The target was a VbhA antitoxin domain-containing protein from Xanthomonadaceae, and the sequence used may represent a single domain of it. Its binding site was a largely helical surface on which aliphatic side chains lay among acidic residues and histidines.

Target sequence: MKQGSTHSPLPLDEQEAQLRHAHVESWIADQHAAGFGVDQHMANALDAYLEGAVALPELLTELRRPYLQ

The binder was a 124-residue nanobody, which began as: QVQLVESGGGLVQAGDSLRVSCAGSGFTFDVYSMGWFRQAPGKEREFVASISSDGDTDYADSVRGRFTISRDNAESMMYLQMNSLKPEDTAVYYCAATLRLAVDYRRAEPYDYWGQGTQVTVSS

The two are predicted to dock like this:
């Protein structure tokens, strides 16, 4: 479908939402297996991804970015 | 396929105790935050208790000190121990799950998965 608007659709379709849940579930499980937690910066980024506010490349960038608390 | 199934509801008398259970399947149970909600006839669904993936708990004021939420990640189970039951606790009890980490667990909106409910009736 050709995009004719200047913004992305807000709600995720069911397949995309399920994919994002699987990505986040796997990432958190990997963090826990390696002995790491999820800090507030990571939590905010993951929730934004689950809601559809950011795409996967932006999520991955945020999860690797050095942080100031 | 994600499933949440409540059990353990029933008819009890005021002052009695009851434990309801929630069995989870089809997802990695321990990374989810979980909650109990309830709905009495003619009322909106209301928050009862929540337990985060890290084990932090929260309770509605109306149940604090009487109800205890817990989880057993190895068995993929969540529990609600209800002591000193009152007729006002009569409701269908629902378990719910969310992968969200930075949300208000007292609200229903963040929860993506819900059980079918189990009836708890407390006679006066």
């Amino acid at each position: 479908m050709k995009q004719g608007s200047t913004h992305s659709p807000l709600p995720l379709d069911e397949q995309e939402a399920q994919l994002r849940h699987a990505h986040v579930e796997s990432w958190i499980a990997d963090q826990h297996a390696a002995g790491f937690g999820v800090d507030q910066h990571m939590a905010n980024a993951l929730d934004a991804y689950l809601e559809g506010a950011v795409a996967l490349p932006e999520l991955l960038t945020e999860l690797r970015r050095p942080y100031l608390q | 396929q994600v499933q949440l199934v409540e059990s353990g509801g029933g008819l009890v008398q005021a002052g009695d105790s009851l434990r309801v259970s929630c069995a989870g399947s089809g997802f990695t149970f321990d990374v989810y935050s979980m909650g109990w909600f309830r709905q009495a006839p003619g009322k909106e669904r209301e928050f009862v208790a929540s337990i985060s993936s890290d084990g932090d708990t929260d309770y509605a004021d109306s149940v604090r000190g009487r109800f205890t939420i817990s989880r057993d990640n190895a068995e993929s189970m969540m529990y609600l121990q209800m002591n000193s039951l009152k007729p006002e606790d009569t409701a269908v009890y629902y378990c719910a799950a969310t992968l969200r980490l930075a949300v208000d667990y007292r609200r229903a909106e963040p929860y993506d998965y819900w059980g079918q409910g189990t009836q708890v009736t407390v006679s006066s």

Residues are numbered sequentially along each chain, not by an antibody scheme. Every structure and every verdict on binding was computed rather than measured.

In the starting model, the binder's CDR1 hydrogen-bonded to target Glu25 through Thr28 and Tyr32, and rested Val31 against target Ile28. CDR3 supplied the rest of the interface through residues 99 to 102 and Asp112. Each round tested a substitution in the best design so far, the incumbent.

Round 1 tested p.Arg100Val in CDR3, where the arginine lay against target Asp47, Leu50 and Glu51. Under this substitution, predicted binding was far worse. The variant could not be placed on the target with confidence. A short, neutral valine probably lacked both the reach and the charge that suited this acidic patch.

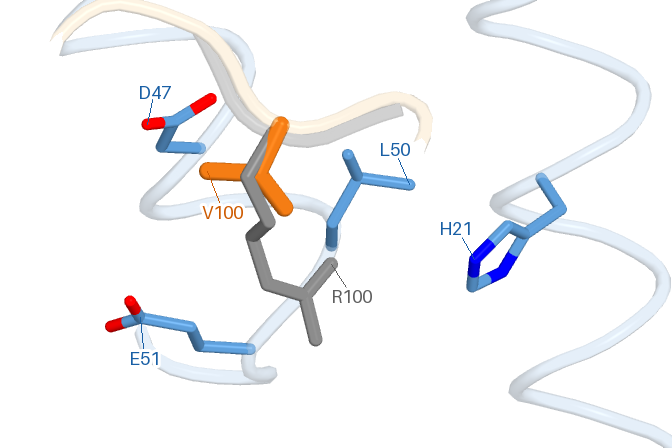
The p.Arg100Val variant is overlaid on the earlier pose, with the old side chain gray, the new one orange, and target His21, Asp47, Leu50 and Glu51 blue. Only one of the repeated predictions is pictured each time, with dashes for its possible hydrogen bonds; a bond that most other predictions lack is treated as absent in the text.

Round 2 introduced p.Val103Phe at a CDR3 position that only grazed target Asp47. With phenylalanine in place, the nanobody was predicted to bind far more weakly. No reliable binding mode emerged. So faint an original contact did not explain the loss, although the ring may have disturbed the shape of the loop.

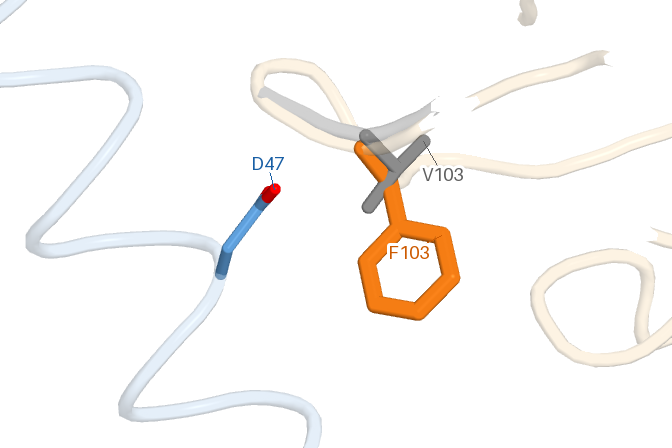
The p.Val103Phe substitution is shown beside target Asp47.

In round 3, p.Asp112Glu lengthened a CDR3 side chain that hydrogen-bonded to target His21. Its computed effect was to strengthen binding, and the variant became the incumbent. Glu112 kept the hydrogen bond and also packed against the histidine, while binder Val31 gained contact with target Ala29 and binder Leu101 with target Leu46. The extra methylene plausibly let the carboxylate reach its partner while the loops settled more closely.

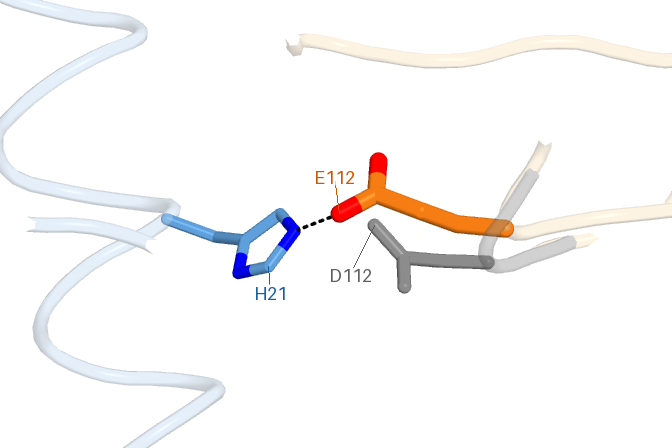
The p.Asp112Glu substitution is shown with target His21.

Round 4 made p.Tyr113Lys at the next CDR3 residue, which lightly brushed target His21. The variant was expected to fall short of the incumbent in binding. Lys113 made no lasting contact with the target. The aromatic ring may have supported the base of the loop in a way that flexible lysine could not.

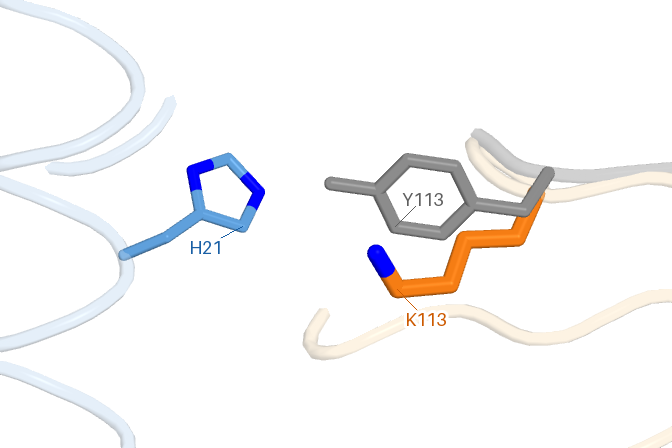
The p.Tyr113Lys substitution is shown near target His21.

Round 5 brought p.Ser53Thr to CDR2, where the serine made marginal contact with target His32. The substitution hurt predicted binding. Thr53 had no steady partner on the target, and binder Ala102 lost its packing against target Asn44. The added methyl group may have nudged the neighbouring CDR3 loop.

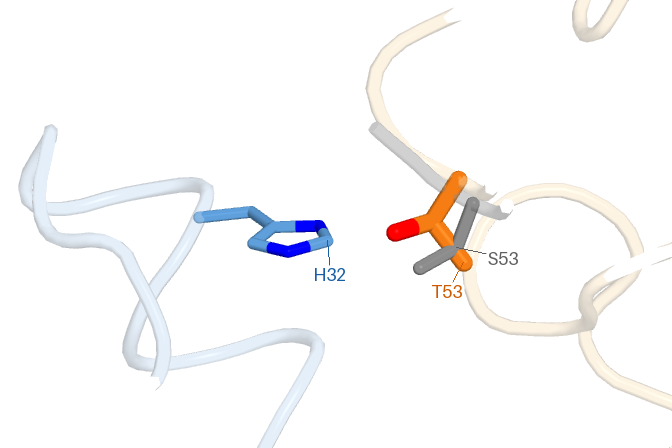
The p.Ser53Thr substitution is shown near target His32.

Round 6 tested p.Leu99Ile in CDR3, where the leucine nestled among target His21, Val24, Glu25 and Leu50. Modelled binding was far worse, and the complex had no dependable arrangement. Since these side chains are equal in size and similarly hydrophobic, shape was the likely cause: isoleucine branches at the beta carbon, next to the backbone, whereas leucine branches one carbon farther out.

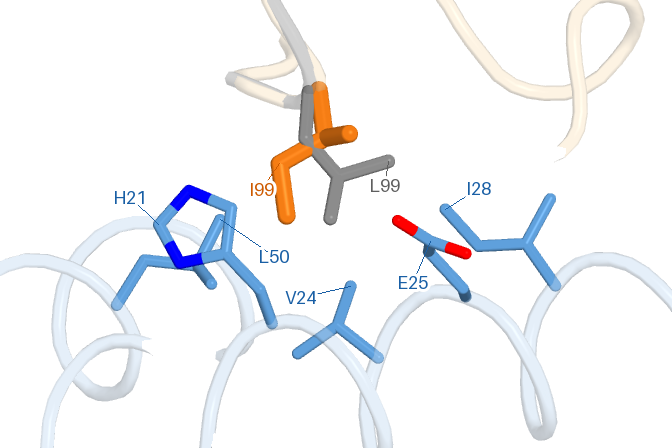
The p.Leu99Ile variant is overlaid on the earlier pose among target His21, Val24, Glu25, Ile28 and Leu50.

In round 7, p.Leu101Tyr replaced a CDR3 leucine that packed against target Ile28, Ala43 and Leu46 and made a backbone hydrogen bond to Asp47. With tyrosine there, the nanobody was predicted to bind much less well. Tyr101 retained the hydrogen bond and touched Ile28, Val38 and Ala43, but no longer Leu46. The rigid ring probably fitted this aliphatic hollow poorly.

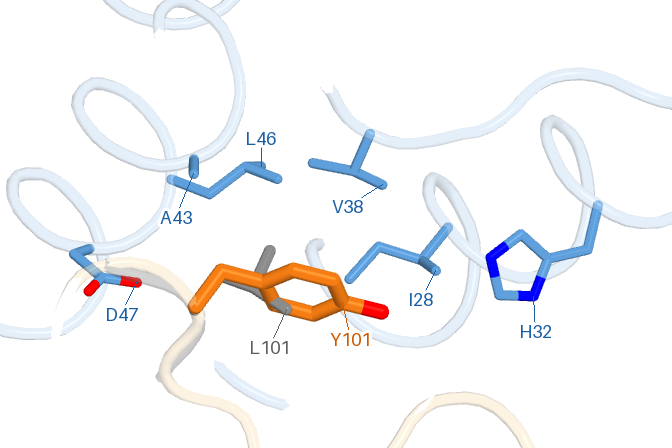
The p.Leu101Tyr substitution is shown with target Ile28, His32, Val38, Ala43, Leu46 and Asp47.

Round 8 applied p.Val103Asp to the valine at the fringe of target Asp47. Its predicted effect was to weaken binding greatly, leaving no convincing docked structure. Repulsion between carboxylates may have contributed, but neutral phenylalanine had also failed here, suggesting that the loop needed a compact nonpolar residue.

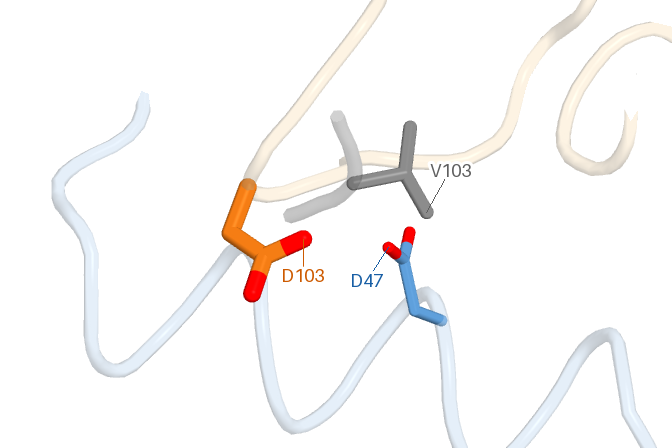
The p.Val103Asp variant is overlaid on the earlier pose beside target Asp47.

Round 9 tested p.Leu101Arg, placing a charge where leucine met target Ile28, Ala43 and Leu46. The variant was expected to bind less well than the incumbent. Arg101 kept Ala43 and the backbone bond to Asp47, but exchanged Ile28 and Leu46 for Val38. Its flexible stem perhaps adapted better than a ring, while still replacing leucine's packing only in part.

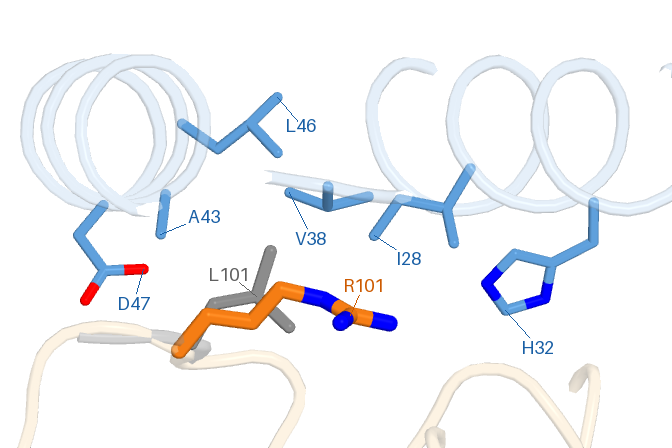
The p.Leu101Arg substitution is shown with target Ile28, His32, Val38, Ala43, Leu46 and Asp47.

In round 10, p.Leu101Pro altered the same leucine, whose backbone bonded to target Asp47. The change severely hurt computed binding, and the nanobody's placement became uncertain. Proline has no amide hydrogen and restricts the main chain, so it probably disrupted both that bond and the loop's conformation.

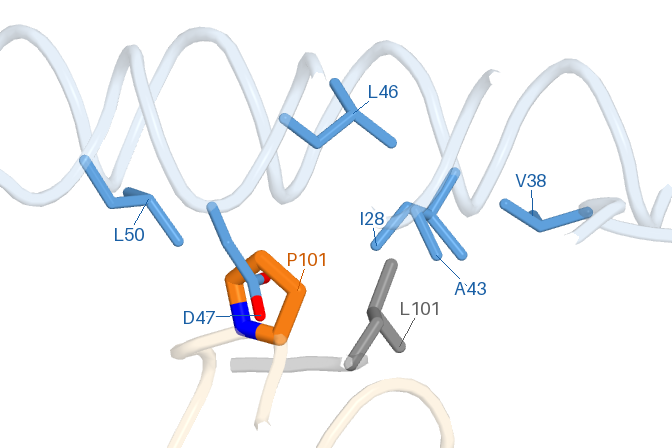
The p.Leu101Pro variant is overlaid on the earlier pose with target Ile28, Val38, Ala43, Leu46, Asp47 and Leu50.

Round 11 introduced p.Leu101Phe, again at the contact with target Ile28, Ala43 and Leu46. Under this substitution, predicted binding was far worse. Phe101 held Ile28, Ala43 and the backbone bond to Asp47 but lost Leu46, and binder Ala102 no longer packed against Ala43. Taken with tyrosine, this pointed to aromatic bulk, more than the hydroxyl group, as the difficulty.

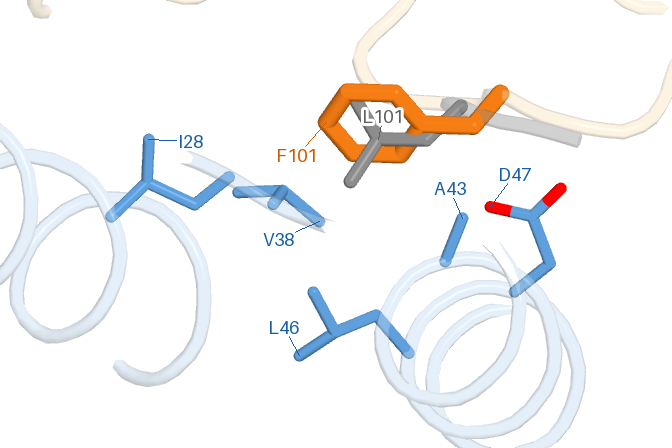
The p.Leu101Phe substitution is shown with target Ile28, Val38, Ala43, Leu46 and Asp47.

Round 12 made p.Asp54Thr in CDR2, where the aspartate scarcely reached target His32. With threonine in place, the nanobody was predicted to bind better, and this variant, which retained Glu112, became the incumbent. Thr54 touched His32 just as faintly, so the contacts did not explain the gain. Removing a negative charge near an acidic target was one possible benefit.

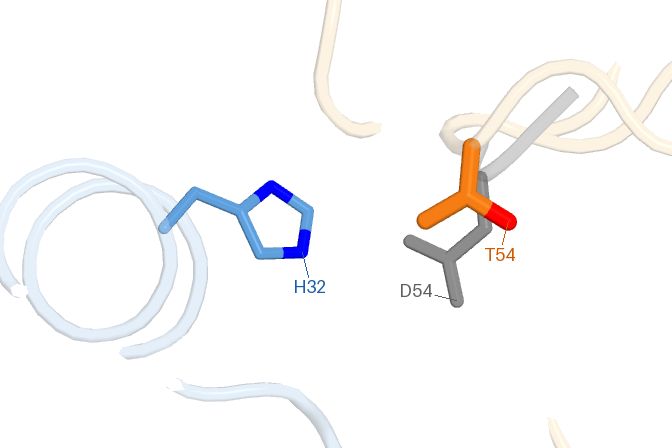
The p.Asp54Thr substitution is shown near target His32.

Round 13 tested p.Leu101Lys in the new incumbent, whose leucine rested on target Ala43 and Leu46. The modelled effect was to weaken binding. Lys101 kept Ala43 and the backbone bond to Asp47 but lost Leu46, although binder Arg100 gained contact with target Leu50. Like arginine, lysine seemed an incomplete substitute for a branched hydrocarbon tip.

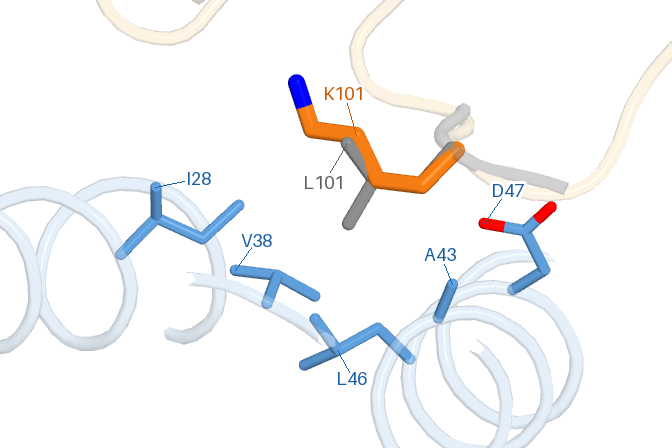
The p.Leu101Lys substitution is shown with target Ile28, Val38, Ala43, Leu46 and Asp47.

In round 14, p.Leu99Val shortened the side chain seated among target His21, Val24, Glu25 and Leu50. The variant was expected to fall far short of the incumbent in binding, and it yielded no trustworthy complex. Valine shares isoleucine's early branch and has less volume, so it probably could not fill leucine's space.

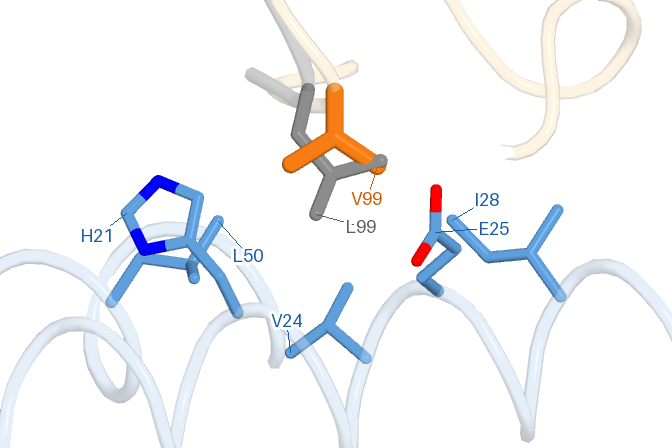
The p.Leu99Val substitution is shown among target His21, Val24, Glu25, Ile28 and Leu50.

Round 15 repeated p.Leu99Ile, now alongside Thr54, with the leucine's target contacts unchanged. Once again it hurt predicted binding greatly. This time a pose was obtained, in which Ile99 touched target His21, Val24, Glu25 and Ile28 but missed Leu50. Binder Leu101 shifted from target Leu46 to Val38, and packing against target His21 passed from binder Glu112 to Tyr32. Moving the branch point appeared to unsettle the wider interface.

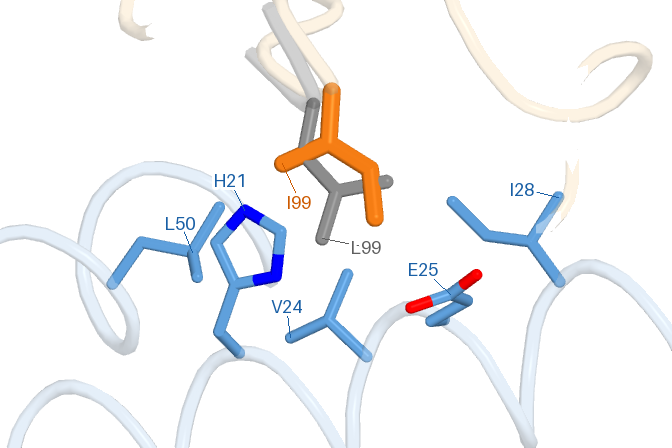
The p.Leu99Ile substitution is shown among target His21, Val24, Glu25, Ile28 and Leu50.

Round 16 brought p.Val31Ile to CDR1, where the valine lay against target Glu25, Ile28 and Ala29. Computed binding was far worse. Ile31 kept Glu25 and Ile28 but lost Ala29, while binder Thr28 and Leu101 lost their packing against target Glu25 and Leu46, respectively. One added carbon probably wedged apart a closely fitted surface.

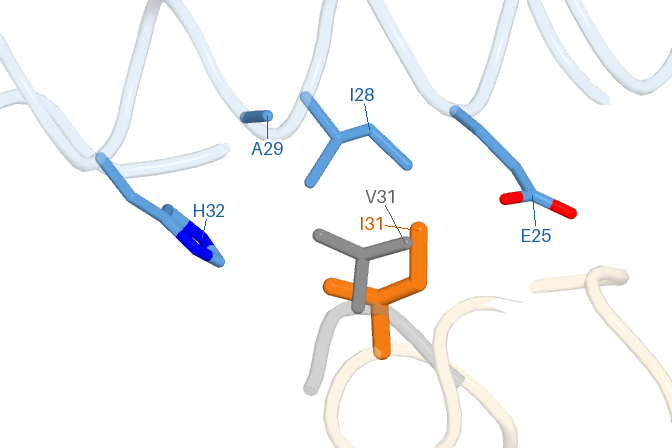
The p.Val31Ile substitution is shown with target Glu25, Ile28, Ala29 and His32.

Round 17 tested p.Leu101Val, trimming the side chain that contacted target Ala43 and Leu46. With valine there, the nanobody was predicted to bind less well. Val101 preserved Ala43 and the backbone bond to Asp47 but lost Leu46, presumably because it was too short to reach.

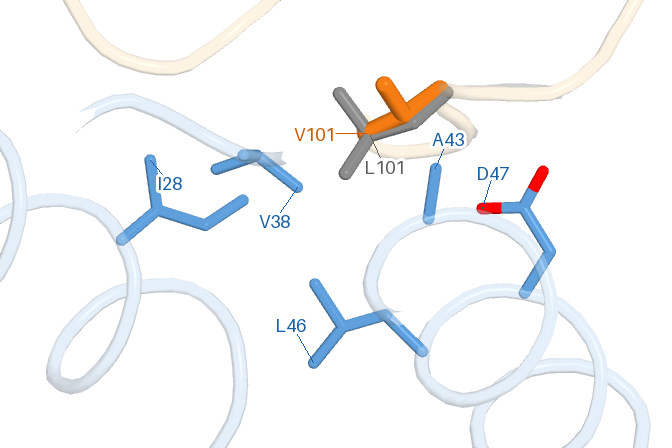
The p.Leu101Val substitution is shown with target Ile28, Val38, Ala43, Leu46 and Asp47.

The best design overall was the incumbent from round 12, carrying p.Asp54Thr/p.Asp112Glu. Its interface was modelled with confidence, and it was predicted to bind far better than the starting nanobody.

Final sequence: QVQLVESGGGLVQAGDSLRVSCAGSGFTFDVYSMGWFRQAPGKEREFVASISSTGDTDYADSVRGRFTISRDNAESMMYLQMNSLKPEDTAVYYCAATLRLAVDYRRAEPYEYWGQGTQVTVSS

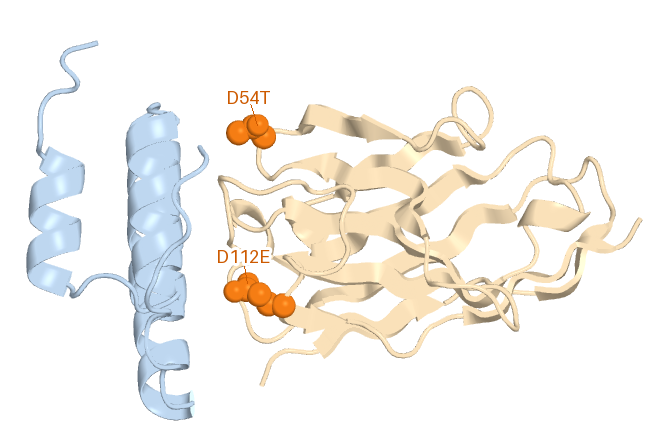
The whole final complex is shown with the target pale blue, the binder pale orange, and the side chains changed by p.Asp54Thr/p.Asp112Glu as orange spheres.

Against this target, the predictions favored a closely fitted aliphatic core in the binder: leucine at 99 among target His21, Val24, Glu25 and Leu50, leucine at 101 reaching target Ala43 and Leu46, and valine at 31 against target Glu25, Ile28 and Ala29. Polar contacts surrounded that core in the final model. Binder Arg100 formed salt bridges with target Asp47 and Glu51, binder residues 101 and 102 made backbone hydrogen bonds to Asp47, and binder Thr28 and Tyr32, which were never varied, hydrogen-bonded to target Glu25. Glutamate was preferred to aspartate at binder position 112, facing target His21, and threonine to aspartate at 54.

The predictions disfavored beta-branching at binder position 99, valine at 100 and extra bulk at 31. At 101, aromatic rings and proline were the most costly, and basic or shorter side chains also fell short. Ser53, Val103 and Tyr113 were better kept than replaced as tried here, even though they hardly touched the target.